# A Minibinder Against the Helical Face of KdpE

A tyrosine stands out from one helix of KdpE, the KDP operon transcriptional regulatory protein of the Rhizobium/Agrobacterium group. Beside it lie a leucine and a methionine, forming a hydrophobic patch bordered by acidic side chains. A 92-residue minibinder addresses this site. All structures and binding effects described here are computational predictions, and none is an experimental measurement.

Target sequence: MLPQRVLIVEDEYLVAMDVETSLQSMGVETIDIATTLLQAKESLLREKPDCVLLDVSLSDGTSYELARHLREYSIPFGFVSGYGDTSGFPPDFAECHLLDKPFGEMELRAFVTKIMA

Starting binder: GLEVLDAEHEREPLPRGRTRDVITFEVEHEDARGVRRRMVLRLTVVRLGRRPTEITGEQSARDDPESEQSLPPSAIVAMVRLAARHLPALRQ

Folding the sequences together gives this model.
Amino acid sequence: MLPQRVLIVEDEYLVAMDVETSLQSMGVETIDIATTLLQAKESLLREKPDCVLLDVSLSDGTSYELARHLREYSIPFGFVSGYGDTSGFPPDFAECHLLDKPFGEMELRAFVTKIMA
Amino acid sequence: GLEVLDAEHEREPLPRGRTRDVITFEVEHEDARGVRRRMVLRLTVVRLGRRPTEITGEQSARDDPESEQSLPPSAIVAMVRLAARHLPALRQ
């Protein structure tokens, strides 16, 4: 199952655009980009996505509290992890989907499919 | 979505069998809300023969060259993918 609306939460805009391009090639219809946790919260208030690709660390903090809100509201999500991000990963996220950077289109497709399963 | 508005490619030989390729892109991105951003991306690749030995990347605002910033590795990877999609000669 492929989501129709995806929110990308990633503070490096060029990386977010690369992910957007990959999702578009897969057939995802609507992709929103948030480069801060504040922007992500604003996006969620405007429209509920089918899933969220959530970087662990952003310029305005870690995404753990946002992830707890996504879980509370049953919005599917997966963490996207940079080098070293997982050393302090809270145990209440041990069962969450995690995608390590760097990744290609095949890894991203598999990841999104798992999130939506 | 992302649109490449312009792309320029310059190649310069360097001593000891090296080459330097500088690729400059002007891109425009429109987000889901219709907000558009233009930026200039510069990818520099130094090779020895066919082997890349150094890859760097910078970005700046279209009308503000003083805004140029060096890119982190993950953004350089994204830029290399962008280049490969729009400049097939760089897929080698």
């Amino acid at each position: 199952m492929l989501p129709q609306r995806v929110l990308i939460v990633e503070d490096e805009y060029l990386v977010a655009m690369d992910v957007e391009t990959s999702l578009q090639s897969m057939g995802v219809e609507t992709i929103d980009i948030a480069t801060t946790l504040l922007q992500a919260k604003e996006s969620l208030l405007r429209e509920k996505p089918d899933c969220v690709l959530l970087d662990v660390s952003l310029s305005d903090g870690t995404s753990y509290e946002l992830a707890r809100h996504l879980r509370e509201y049953s919005i599917p999500f997966g963490f996207v992890s940079g080098y070293g991000d997982t050393s302090g990963f809270p145990p209440d996220f041990a069962e969450c989907h995690l995608l390590d950077k760097p990744f290609g289109e095949m890894e991203l497709r598999a990841f999104v499919t798992k999130i939506m399963a | 979505g992302l649109e490449v508005l312009d792309a320029e490619h310059e190649r310069e030989p360097l001593p000891r069998g090296r080459t330097r390729d500088v690729i400059t892109f002007e891109v425009e991105h429109e987000d889901a809300r219709g907000v558009r951003r233009r930026m200039v991306l510069r990818l520099t690749v130094v090779r020895l023969g066919r082997r890349p030995t150094e890859i760097t990347g910078e970005q700046s605002a279209r009308d503000d060259p003083e805004s140029e910033q060096s890119l982190p590795p993950s953004a350089i990877v994204a830029m290399v993918r962008l280049a490969a999609r729009h400049l097939p000669a760089l897929r080698q």

The binder's strands cover target Y13 and M17, its helix lies along target L14 and D18, and its loops reach target E12 and D32. Each design changes the template, meaning the best binder so far, and is compared with it.

## The strands over Y13 and M17

The first design changes H to R at position 29 and A to L at position 75, and the predicted outcome is a large loss of binding. In the template, strand residue H29 hydrogen-bonds to target Y13 and E20 and rests against M17, while helix residue A75 meets target L14. The variant cannot be placed reliably. Either larger side chain could crowd the interface.

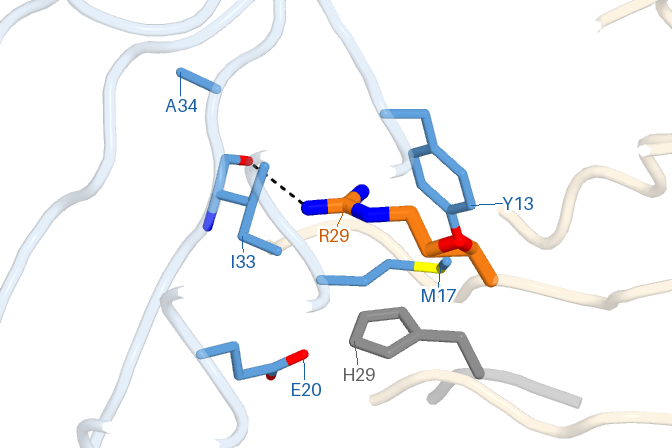
H to R at position 29 near target Y13, M17 and E20, with the old side chain gray, the new one orange and target residues blue. Here and below, any dashes link polar atoms that lie close in one sampled model; the text follows the consensus of the predictions, so the two can differ.

With R to L at position 37 and M to G at position 39, computed affinity declines sharply. Both strand residues originally lie against target Y13, and M39 also covers M17. No dependable binding mode emerges. Glycine removes hydrophobic surface and favors strands poorly, though its effect cannot be separated from that of the leucine.

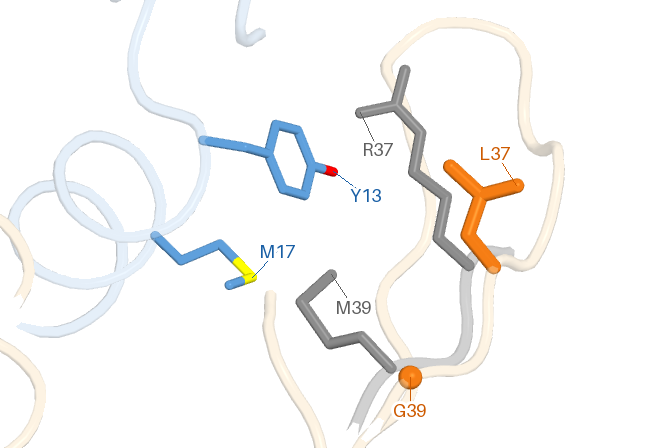
R to L at position 37 and M to G at position 39, overlaid on the earlier pose beside target Y13 and M17.

The design combining H to R at position 29 with Q to I at position 59 shows greatly reduced predicted binding. Its placement is again uncertain. Strand residue Q59 has no persistent target contact, so suspicion falls on the loss of H29 and its bonds to target Y13 and E20.

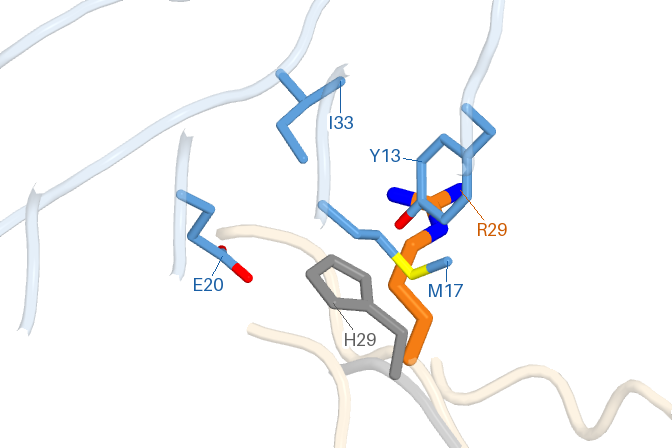
H to R at position 29, overlaid on the earlier pose near target Y13, M17 and E20.

## The helix at D18 and the flanking loops

If R is changed to H at position 81, binding is predicted to be better. The arginine on the binder's helix forms a salt bridge with target D18 and a hydrogen bond to the F103 backbone. Histidine gives these up but hydrogen-bonds to D18, and binder V77 gains contact with target P102. The shorter side chain may let the helix settle more closely. This design becomes the template.

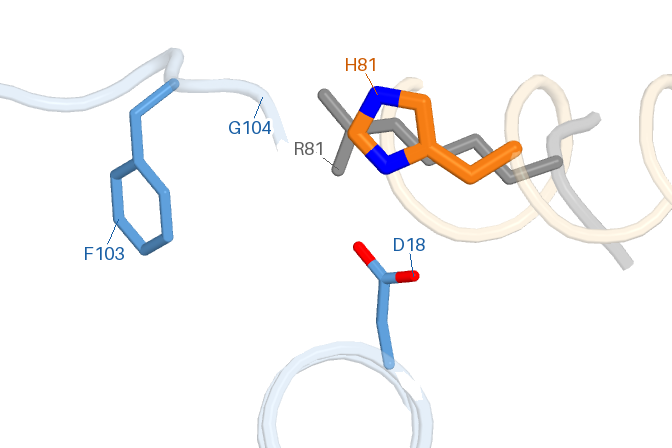
R to H at position 81, with target D18, F103 and G104.

Against this template, the design with A to E at position 32 loses heavily on predicted affinity. The loop alanine touches target D32, whereas the glutamate variant has no reliable placement. Repulsion between the carboxylates is a plausible cause, as is the added bulk.

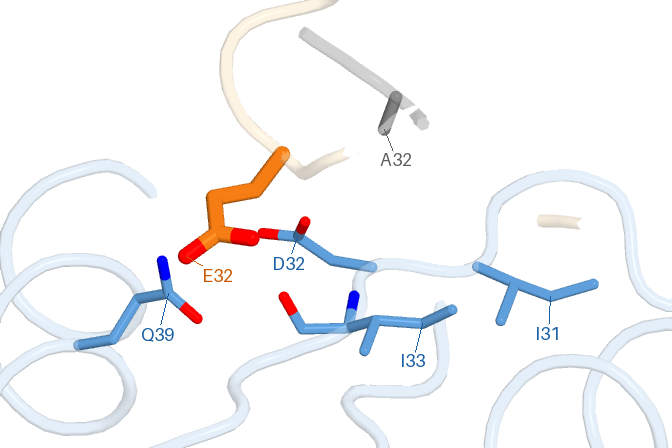
A to E at position 32, overlaid on the earlier pose near target I31, D32 and I33.

With A to S at position 32 and L to K at position 71, the binder is expected to bind more avidly. Serine turns a simple contact with target D32 into a hydrogen bond. In another loop, L71 only grazes target E12 and L14, whereas lysine forms a salt bridge with E12 and lies against L14. Both suit the acidic border, although their separate contributions are unknown, and both enter the template.

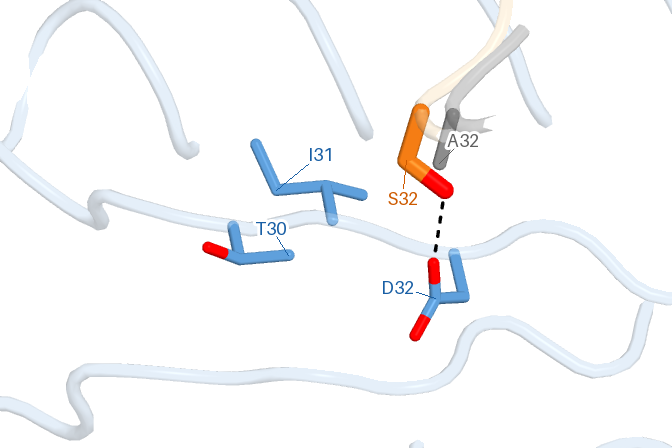
A to S at position 32, with target T30, I31 and D32.

## Around L14

The predicted outcome of L to M at position 41 and Q to A at position 59, both in strands, is a loss of binding. Methionine keeps the leucine's contact with target L14. Alanine still brushes L14 but loses the glutamine's faint contact with target E12. These small differences do not clearly explain the result.

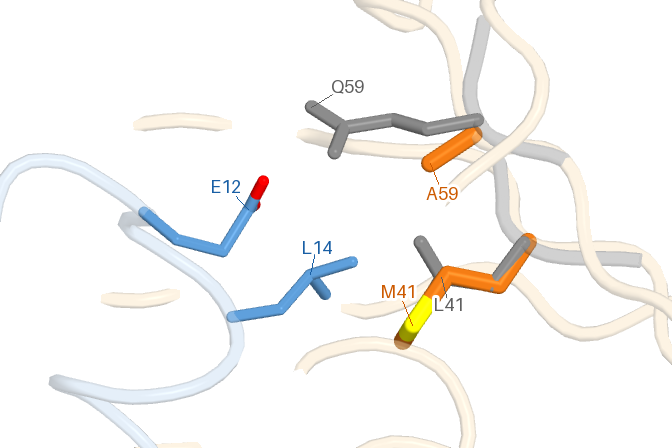
L to M at position 41 and Q to A at position 59, with target E12 and L14.

For M to V at position 79, computed affinity is about on par with the template. The helix methionine rests against target L14, which the shorter valine hardly reaches. Other binder residues around L14 may cover it adequately. The template keeps M79.

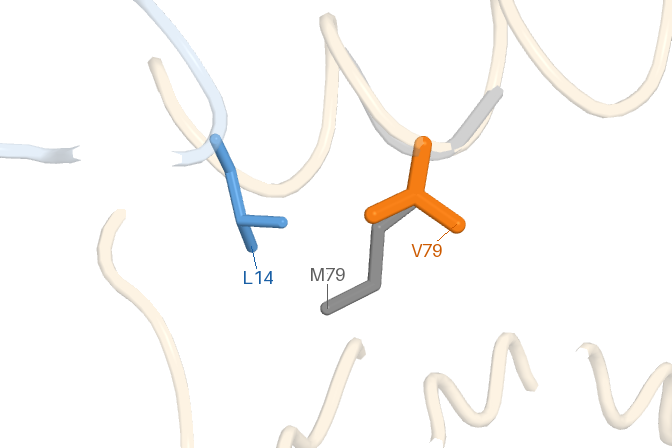
M to V at position 79, beside target L14.

## The polar contacts at D18 and E20

The design with G to L at position 1 and H to F at position 81 shows much weaker predicted binding and no trustworthy placement. The terminal glycine only skims target E20 and Q24. Phenylalanine cannot supply the histidine's hydrogen bond to target D18, a likely penalty, although the leucine may contribute.

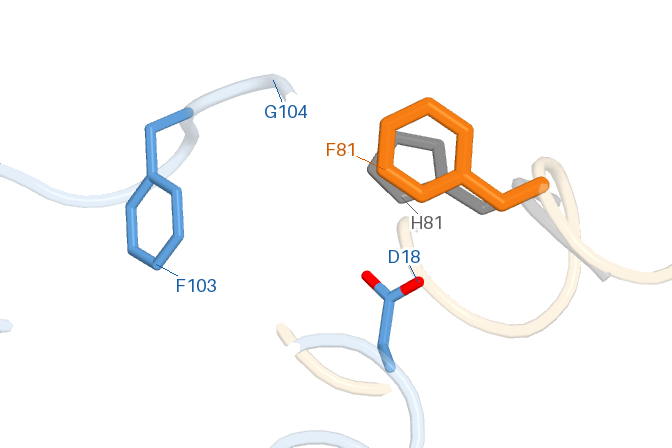
H to F at position 81, overlaid on the earlier pose near target D18, F103 and G104.

If H is changed to G at position 29, binding is predicted to be far poorer. The model finds no convincing complex. Glycine removes the ring that contacts target M17 and bonds to Y13 and E20, so this single change suggests that H29 anchors the strands to the target.

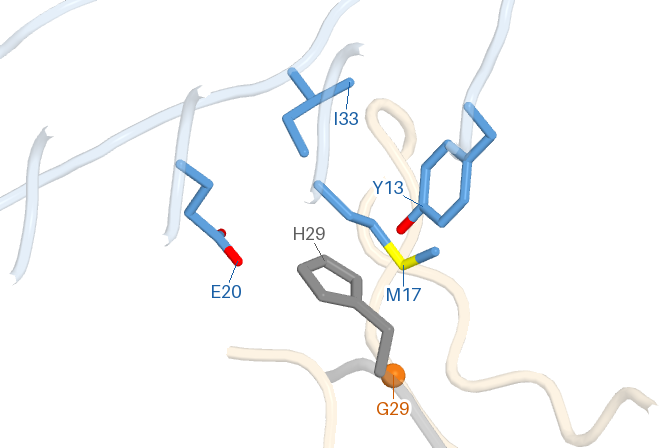
H to G at position 29, overlaid on the earlier pose near target Y13, M17 and E20.

## The acidic border and the helix behind it

Against the template, P to D at position 72 loses on predicted affinity. The loop proline lightly touches target E12, whereas aspartate places negative charge near both E10 and E12. Binder K71 loses its salt bridge and its L14 contact, and M39 leaves target Y13. New contacts from binder Q59 to E12 and S74 to V15 apparently fail to offset the repulsion.

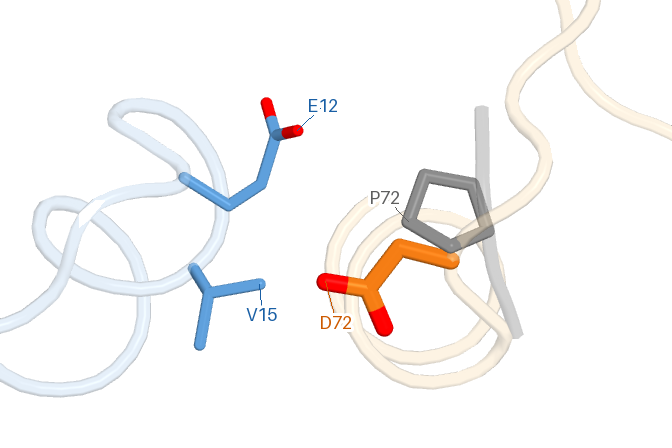
P to D at position 72, with target E12 and V15.

With S to I at position 32 and H to N at position 81, the binder is expected to bind far less avidly. Asparagine retains a hydrogen bond to target D18, but isoleucine abandons target D32 for Q39 and S43. The binder shifts, and its H29 loses the bonds to Y13 and E20 and the contact with M17. The bulkier loop residue may drive this displacement, though neither change is tested alone.

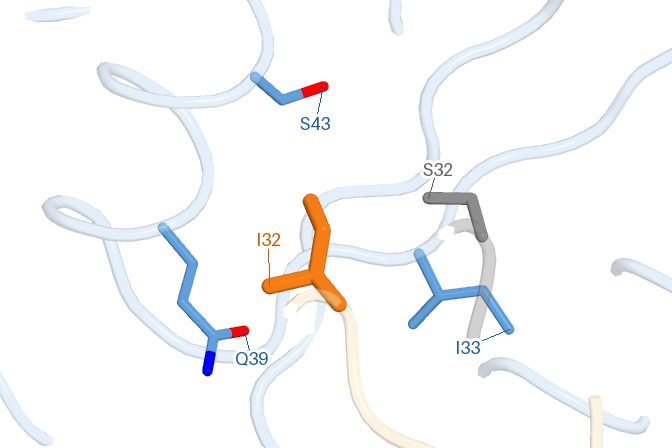
S to I at position 32, with the old binder overlaid on the new pose near target I33, Q39 and S43.

The predicted outcome of P to K at position 72 and P to E at position 88 is improved binding. The slight contact of P72 with target E12 disappears, and neither new residue touches the target consistently, so contacts do not explain the gain. Lysine may complement the nearby acids at a distance, and removing proline at position 88 may steady the helix. Both changes join the template.

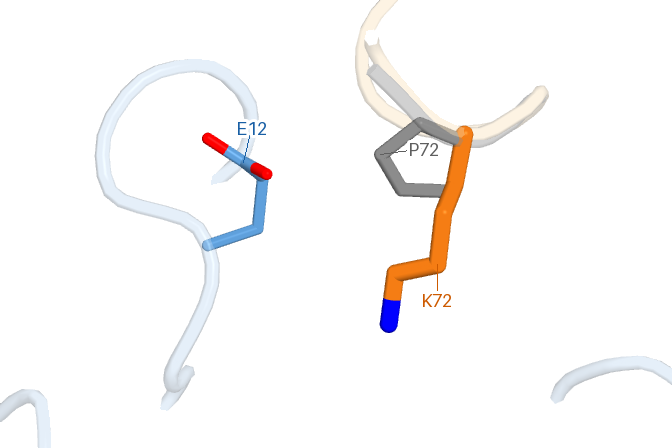
P to K at position 72, near target E12.

## The methionine patch and its neighbors

When H to R at position 29 is made alone, computed affinity falls far below the template's. The complex cannot be modelled with confidence, which shows that this change suffices to disrupt it. Arginine could in principle pair with target E20, but it probably cannot reproduce the compact ring's fit among Y13, M17 and E20.

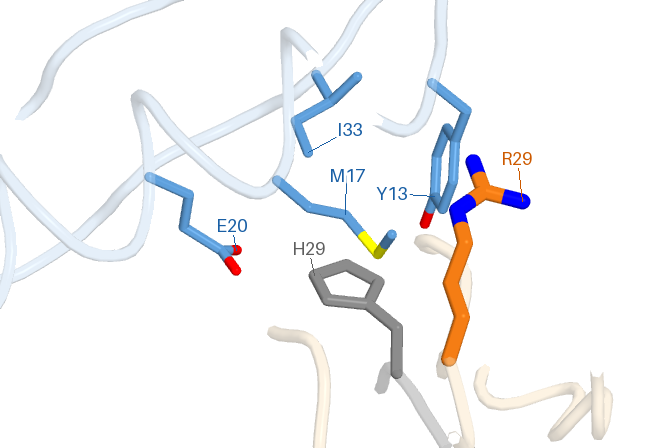
H to R at position 29, overlaid on the earlier pose beside target Y13, M17, E20 and I33.

The design with L to M at position 2 and P to A at position 73 shows essentially unchanged predicted binding. Methionine on the first strand still meets target M17, and alanine at the start of the helix still meets target Y83. Both nonpolar contacts seem tolerant, and the template stays as it is.

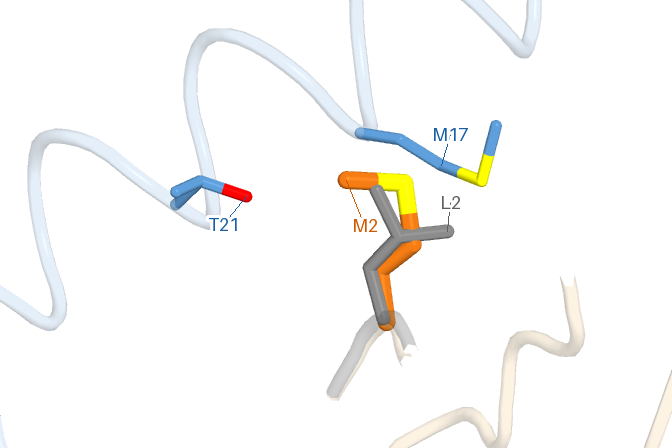
L to M at position 2, with target M17 and T21.

## The helix and loops along the rim

If S is changed to W at position 32 and S to K at position 74, binding is predicted to be much poorer. Tryptophan keeps a hydrogen bond to target D32 and also touches T30. Where the helix serine merely grazes the target, lysine forms salt bridges with E10, D11 and D55 but approaches the like-charged K101. Binder R33 gains a salt bridge to D32 and A78 meets V15, while V77 loses P102. The added contacts do not account for the decline, which may reflect the cost of accommodating larger side chains.

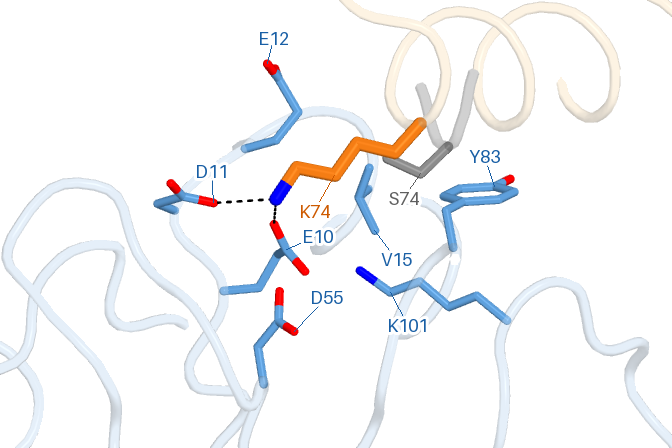
S to K at position 74, with target E10, D11, E12, D55 and K101.

Against the template, H to Y at position 81 loses by a wide margin on predicted affinity. Tyrosine still touches target D18 but no longer hydrogen-bonds to it. Its longer ring probably holds the hydroxyl out of position.

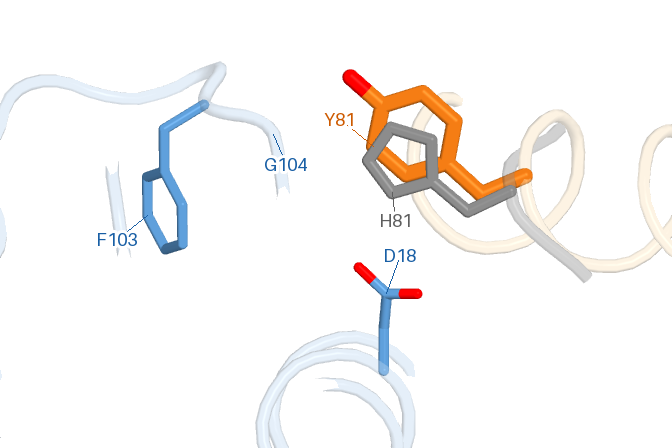
H to Y at position 81, with target D18, F103 and G104.

With K to E at position 71 and P to A at position 73, the binder is expected to bind much less avidly. Glutamate keeps the contact with target L14 but replaces the E12 salt bridge with like charges in close proximity. Alanine here loses target Y83, and binder S74 gains a hydrogen bond to E12 as A75 loses contact with it. Since A73 is tolerated in an earlier design, charge reversal is the likelier cause.

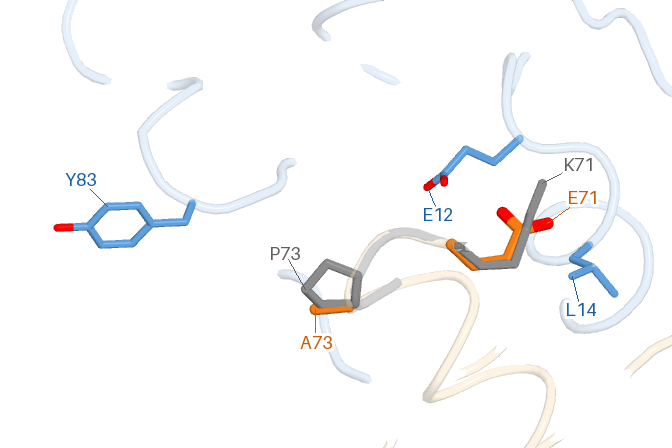
K to E at position 71 and P to A at position 73, with target E12, L14 and Y83.

## The complete interface

The best design carries A to S at position 32, L to K at position 71, P to K at position 72, R to H at position 81 and P to E at position 88. Its interface is modelled with confidence, and its predicted binding is far better than that of the starting binder.

Final binder: GLEVLDAEHEREPLPRGRTRDVITFEVEHEDSRGVRRRMVLRLTVVRLGRRPTEITGEQSARDDPESEQSKKPSAIVAMVHLAARHLEALRQ

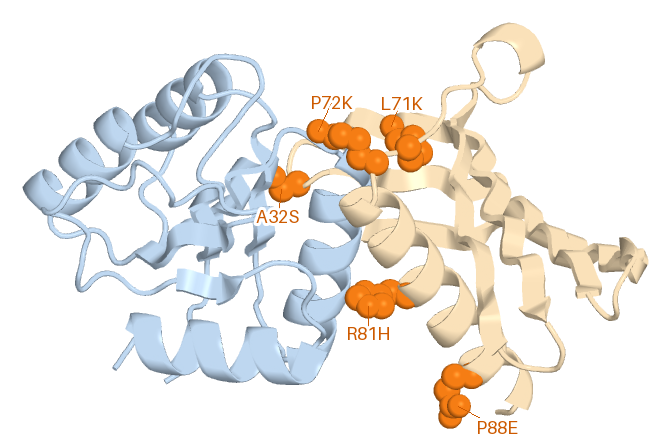
The final complex, with the target pale blue, the binder pale orange and side chains that differ from the start as orange spheres.

The predictions favor two histidines in the binder: H29, fitted among target Y13, M17 and E20, and H81, hydrogen-bonded to D18, which R85 also engages through a salt bridge. Around them, binder L2, R37 and M39 cover the Y13 and M17 patch, while L41, A75, A78 and M79 surround L14, with some latitude at positions 2 and 79. At the acidic border, the models prefer a small side chain such as serine at position 32 and lysine at position 71, with K72 and E88 supported only as a pair. They disfavor acids at positions 32, 71 and 72, arginine or glycine at position 29, larger aromatic rings at position 81, and stripping side chains from the strand over Y13.